A mostly helical site that mixes hydrophobic side chains with amides and carboxylates poses an awkward chemical problem: a binder has to cover the greasy parts while paying for any water it strips from the polar ones. Here the site belonged to a DUF465 domain-containing protein from Acidobacteriota.

Target sequence: MSTETEIRGRLLLNNEEYQQLAANHDSLDTRLAKLASQHYLSENEQAEEKTLKKRKLQIKDRMEHILRGSPRPSAQALKNSTESAASG

Starting minibinder, 77 residues: SEEEEEEARARRIIRRIVRIYLRFVRELSRDPSRAEKERILREFRRVIREVRRQTGNERVLNLANWAYKELRELINQ

Folding the sequences together gives this model.
């Protein structure tokens, strides 16, 4: 939990793609909330709603992918430790 | 230039938003009381109001809103 929090924080501070994905997700949420408040959706609005829901999921998947692709320091330290012991 | 100064200002505001967000995420991981959770949301809403007075930059505002929604989802889990 705290490790994931630190990685997410570094991504939000230093990774422009991650920042933009977060901002885009919010923009899509806002548009979807407006559509959901309407009693009637045109054919174009219905198609837009479907597209935006799919894009919102894609953004979350991409953000998760970036997060999981960030290396964990303990995994690398463990690998280095076993190699050093073998040479010992 | 004016564009470089505005981007630098936007980056400073984003860093502040993210640092506050991360502090509150850490506090939530410690399973605080309901009153503490409500205080966190009130304080973050205040941060957003301050940011709205400081800038009209849509990227900054959308990021602030995103961070608030993330805190709210963590609290409501």
């Amino acid at each position: 939990m705290s490790t994931e929090t630190e990685i997410r924080g570094r991504l939000l501070l230093n990774n422009e793609e991650y920042q933009q994905l977060a901002a885009n997700h919010d923009s899509l949420d806002t548009r979807l909330a407006k559509l959901a408040s309407q009693h009637y959706l045109s054919e174009n609005e219905q198609a837009e709603e479907k597209t935006l829901k799919k894009r919102k999921l894609q953004i979350k998947d991409r953000m998760e992918h970036i997060l999981r692709g960030s290396p964990r320091p303990s995994a690398q330290a463990l690998k280095n430790s076993t190699e050093s012991a073998a040479s010992g | 230039s004016e564009e470089e100064e505005e981007e630098a200002r936007a980056r400073r505001i984003i860093r502040r938003i993210v640092r506050i967000y991360l502090r509150f995420v850490r506090e939530l991981s410690r399973d605080p009381s309901r009153a503490e959770k409500e205080r966190i949301l009130r304080e973050f809403r205040r941060v957003i109001r301050e940011v709205r007075r400081q800038t009209g930059n849509e990227r900054v505002l959308n990021l602030a809103n995103w961070a608030y929604k993330e805190l709210r989802e963590l609290i409501n889990q």

All structures and binding outcomes here were estimated by computation, and none was measured.

In the starting model, binder helix 1 laid Arg15, Val18, Tyr21, Leu22 and Val25 along target Thr5, Gly9, Leu12 and Leu13. Helix 3 brought Arg59, Asn62, Trp66 and Lys69 to the target's more polar stretch from Gln19 to Asp29. Each round tested a swap on the parent, the best design up to that point.

## Round 1: W66F

W66F, in helix 3, was predicted to favor binding strongly. Trp66 had rested against target Leu12, Ala22, His25 and Met63, and Phe kept all but Leu12. Binder Tyr21 also lost Leu12, but Val25 reached target Met1, Leu63 met target Gln19, and Arg59 gained a hydrogen bond to target Gln20. The smaller ring may have let both helices settle more comfortably. This design became the parent.

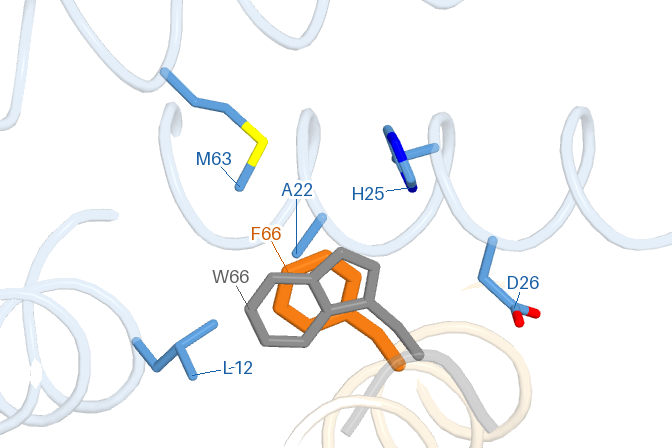
W66F, with the old side chain gray, the new one orange, and target Leu12, Ala22, His25 and Met63 blue. Dashes in these pictures mark polar contacts in a single prediction; the discussion ignores those that don't recur across predictions.

## Round 2: S29V

After S29V, the modelled interface was plausibly less stable. Ser29, in helix 1, had leaned on target Met1, which Val hardly reached. Binder Arg26 gained a salt bridge to target Glu6 and Leu74 met target Thr5, while Asn65 left target Asp26. That suggests a shift in seating that cost more than it returned, and the parent stayed.

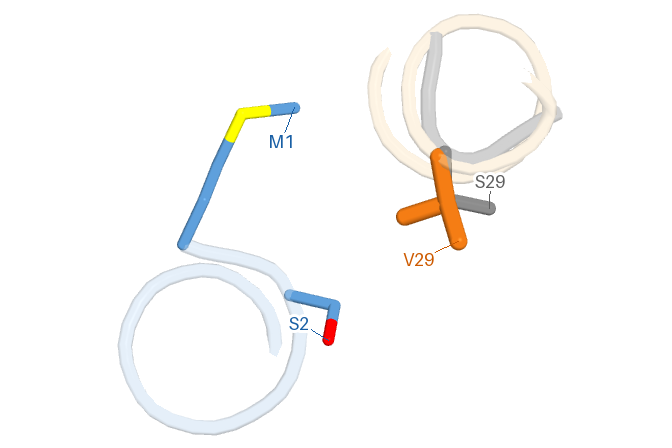
S29V near target Met1 and Ser2, with the old binder superimposed on the new pose.

## Round 3: V18I

The predicted effect of V18I, judged against the parent, was about neutral. Both side chains reached from helix 1 to target Leu12 and Leu13, so the extra carbon apparently fitted without adding anything useful. Val18 was retained.

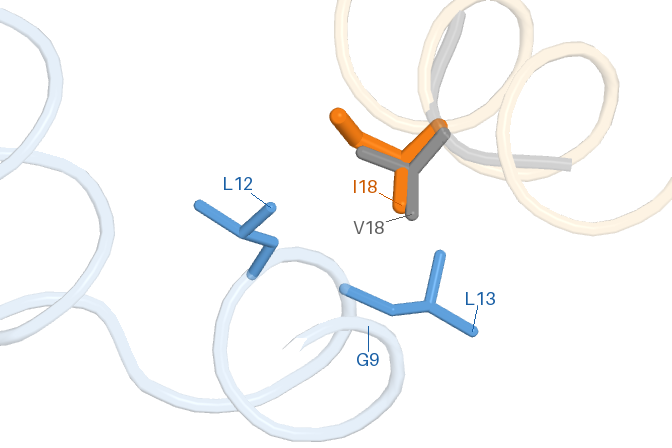
V18I beside target Gly9, Leu12 and Leu13.

## Round 4: F66K

Upon F66K, the complex was expected to form far less readily. The ring had covered target Ala22, His25 and Met63, whereas the Lys variant could not be placed reliably. Losing a flat hydrophobic surface probably hurt, as would burying a charge. The swap was dropped.

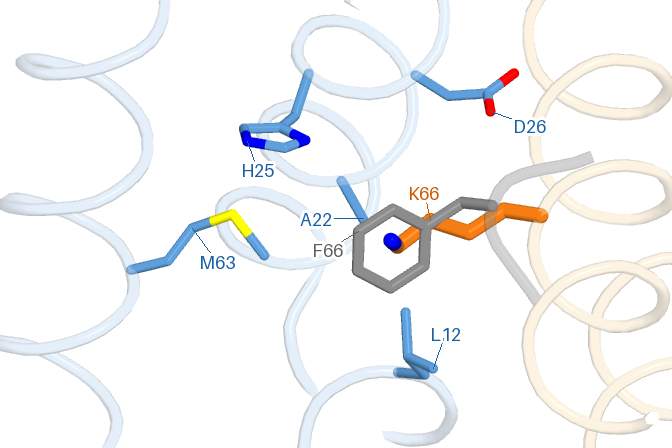
F66K with target Ala22, His25, Asp26 and Met63.

## Round 5: N65K

N65K, in helix 3, was computed to disfavor binding heavily and was discarded. Lys preserved Asn's contact with target Asp26 and added a salt bridge to it, but binder Arg59 lost its hydrogen bond to target Gln19. These changes hardly explain so large a drop, though they show that a new salt bridge need not be a net gain.

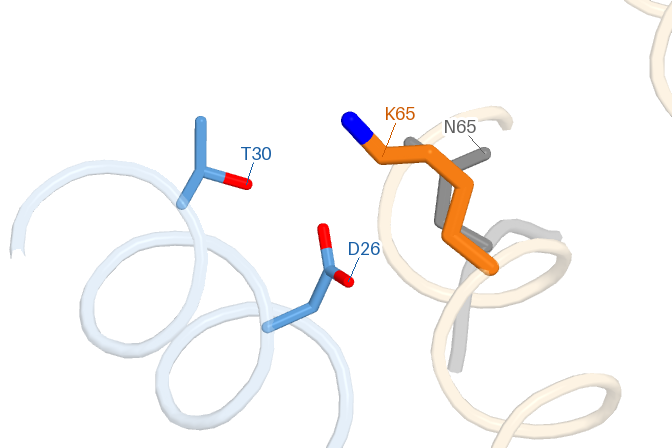
N65K next to target Asp26 and Thr30.

## Round 6: F66N

With F66N, the predicted interface was plausibly much less stable. No dependable binding arrangement emerged to replace the packing against target Ala22, His25 and Met63. Asn is small and polar, so it presumably could not fill the ring's space. Phe66 stayed.

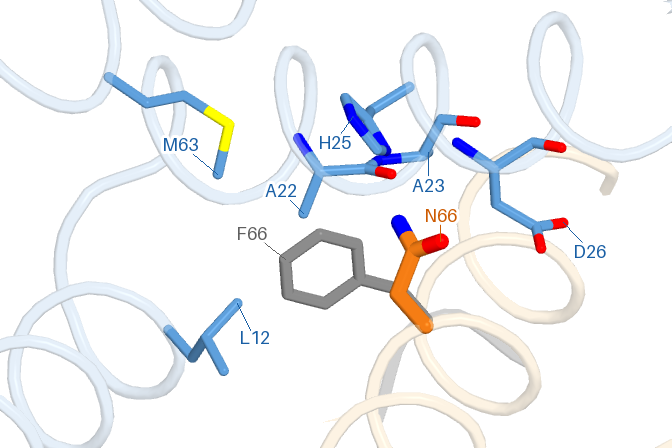
F66N overlaid on the parent's pose, among target Ala22, His25 and Met63.

## Round 7: R59H

Against the parent, R59H brought a reduction in predicted binding and was not kept. Arg59 had hydrogen-bonded to target Gln19 and Gln20. His touched both but bonded only to Gln20, perhaps because it lacks Arg's reach and spread of donors.

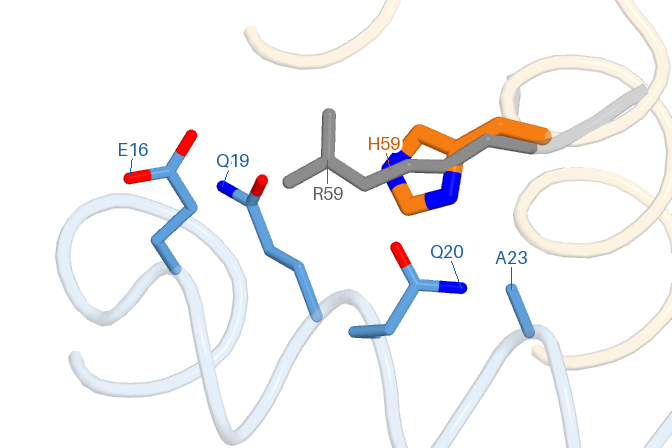
R59H facing target Gln19 and Gln20.

## Round 8: K69L

After K69L, the complex was predicted to form much less readily. Lys69 had made salt bridges with target Asp26 and Asp29, while Leu only grazed Asp26. Binder Asn65 gained a hydrogen bond to that aspartate, and Arg59 lost its bond to target Gln20. The likeliest cost was leaving the acidic patch without its countercharge, and Lys69 remained.

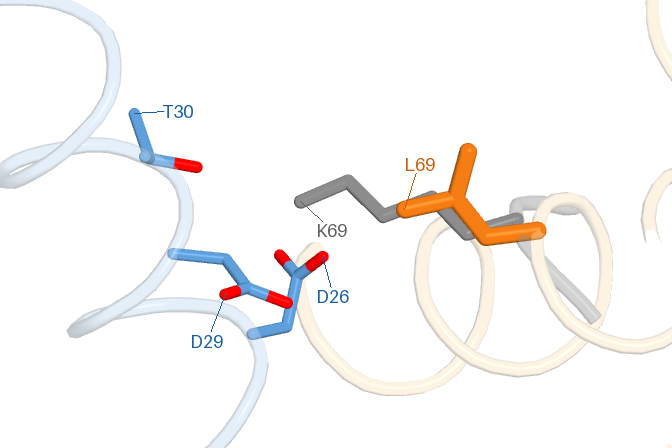
K69L opposite target Asp26, Asp29 and Thr30.

## Round 9: N62V

N62V, within the binding face of helix 3, strongly disfavored binding in the model. Asn62 had sat against target Ala23 and Asp26, and with Val the binder's placement became uncertain. A branched, nonpolar side chain may be a poor neighbor for that carboxylate. The parent was unchanged.

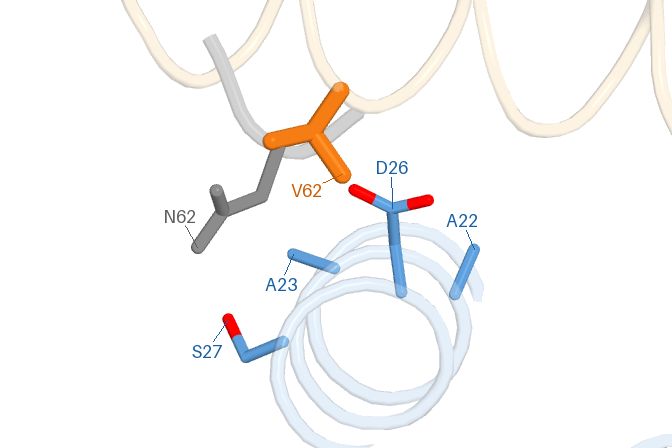
N62V near target Ala23, Asp26 and Ser27.

## Round 10: F66V

The computed interface after F66V was plausibly far less stable, and the swap was rejected. No trustworthy geometry was found. Val is hydrophobic but probably too short to span target Ala22, His25 and Met63 as Phe had.

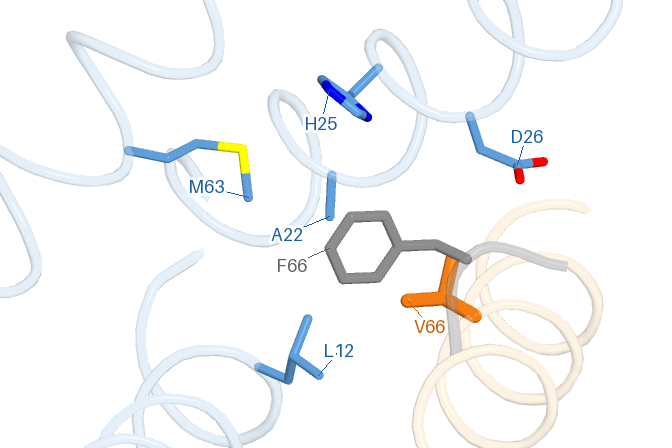
F66V amid target Leu12, Ala22, His25 and Met63.

## Round 11: R11I

The expected effect of R11I on binding was a large reduction. Arg11, in helix 1, had only brushed target Glu16, and Ile made no lasting contact. Yet binder Arg59 lost its hydrogen bonds to target Gln19 and Gln20, and Leu63 came away from Gln19. A positive charge near Glu16 may have helped align that whole region. Arg11 was kept.

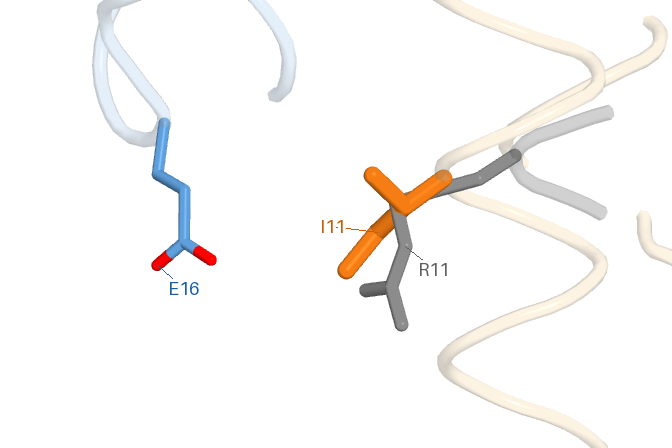
R11I alongside target Glu16.

## Round 12: L63H

Upon L63H, the complex was computed to form far less readily. Leu63, in helix 3, had lain against target Gln19, but the His variant had no convincing docked position and was set aside. A rigid, polar ring may have fitted badly where Leu could nestle against the glutamine's methylenes.

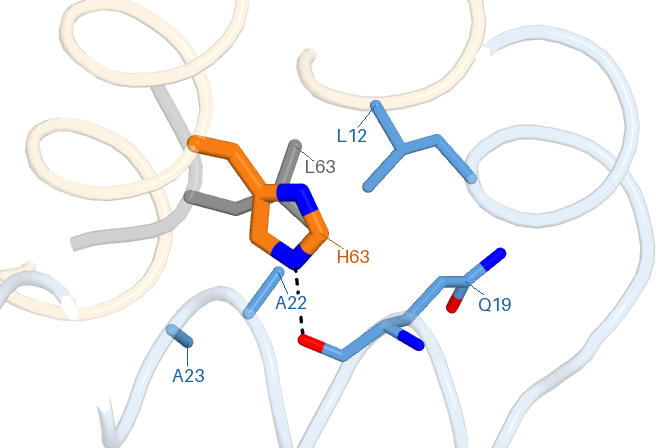
L63H with target Leu12, Gln19, Ala22 and Ala23.

## Round 13: R59E

R59E was predicted to work strongly against binding. Arg's hydrogen bonds to target Gln19 and Gln20 gave way to faint contact with Gln20 and Ala23. Like His, Glu is shorter than Arg, but it also lacks a side-chain donor and might be repelled by target Glu16, which could explain the steeper fall. The parent stood.

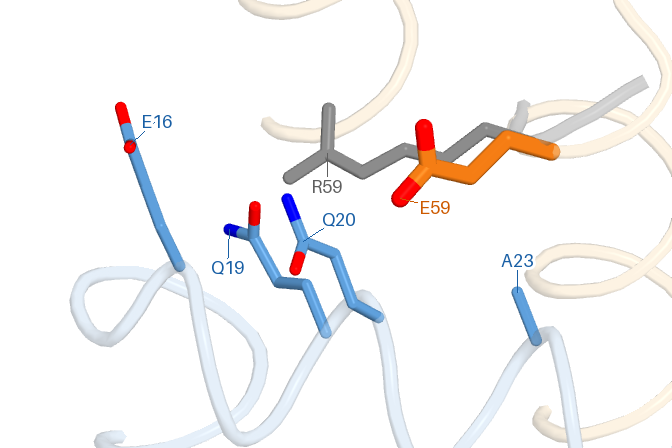
R59E near target Glu16, Gln19, Gln20 and Ala23.

## Round 14: L22V

Following L22V, the modelled interface was plausibly much less stable. Leu22 had reached from helix 1 onto target Gly9, which Val scarcely met. Glycine leaves a hollow on a helix surface, and Val was probably too short to fill it. Leu22 stayed.

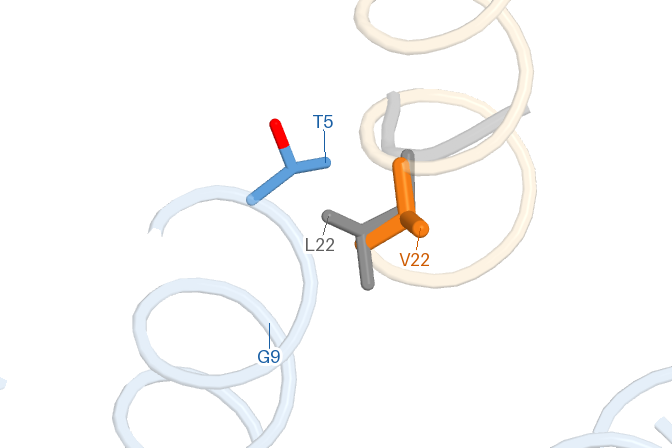
L22V by target Thr5 and Gly9, with the old binder superimposed on the new pose.

## Round 15: F66M

Judged against the parent, F66M greatly reduced predicted binding and was not adopted. Phe's seat on target Ala22, His25 and Met63 gave way to an ill-defined complex. Since Met is sizeable and hydrophobic, this result, alongside Lys, Asn and Val, suggests a need for a rigid aromatic ring, with Trp perhaps too bulky.

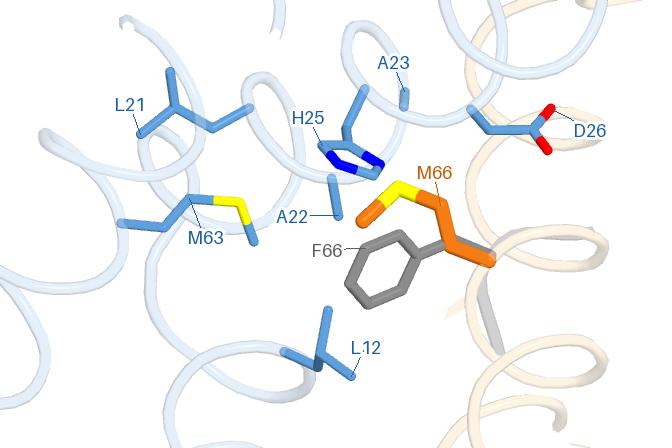
F66M overlaid on the parent's pose, beside target Ala22, His25 and Met63.

## Round 16: N62H

Upon N62H, the complex was expected to form more readily. His kept Asn's contacts with target Ala23 and Asp26, extended to Ser27, and hydrogen-bonded to Asp26. It seems to have offered more surface than Asn while supplying the polar partner that Val could not. This design became the parent.

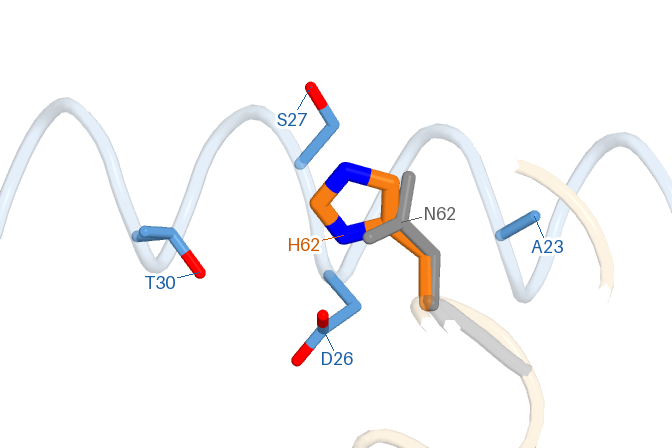
N62H facing target Ala23, Asp26 and Ser27.

## Round 17: L61Y

L61Y had a roughly neutral influence on predicted binding. Neither Leu nor Tyr at this helix 3 position held any persistent contact with the target, which probably explains the indifference. Leu61 was retained.

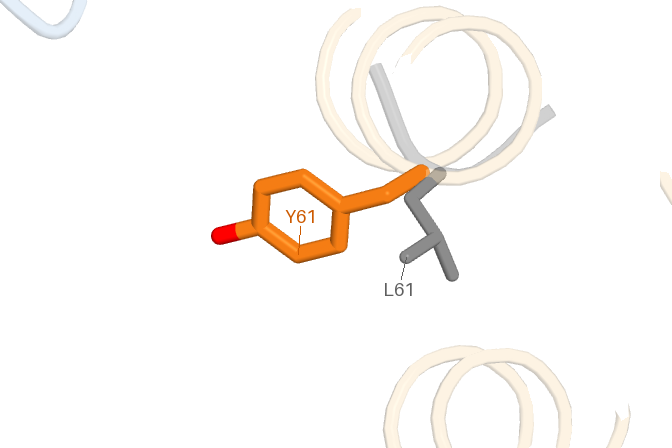
L61Y, with no target residue close enough to be drawn.

## What the predictions favor

The best design carried W66F/N62H and was predicted to bind far better than the start, with a confidently modelled interface.

Final sequence: SEEEEEEARARRIIRRIVRIYLRFVRELSRDPSRAEKERILREFRRVIREVRRQTGNERVLHLANFAYKELRELINQ

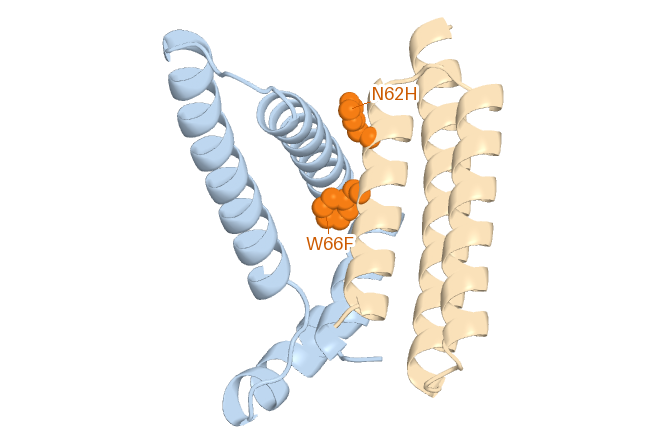
The final complex, with the target pale blue, the binder pale orange, and the W66F/N62H side chains as orange spheres.

On binder helix 3, the predictions favor Phe66 against target Ala22, His25 and Met63, and a hydrogen-bonding His62 beside target Asp26. Around these, they favor a positive Lys69 for target Asp26 and Asp29, an aliphatic Leu63 on target Gln19, and a long Arg59, although in the final model it simply rested on target Gln20 without its earlier hydrogen bonds.

On helix 1, they favor Val or Ile at position 18 against target Leu12 and Leu13, Leu22 over target Gly9, and Ser29 by target Met1. They also favor Arg11, which formed a salt bridge with target Glu16 in the final model.

The swaps to avoid, by these predictions, are a nonaromatic residue or a return to Trp at binder position 66, a shorter side chain at 22 or 59, Val at 29 or 62, and His at 63. Positive charge appears worth keeping at 11 and 69, but adding it at 65 was disfavored even with a salt bridge on offer.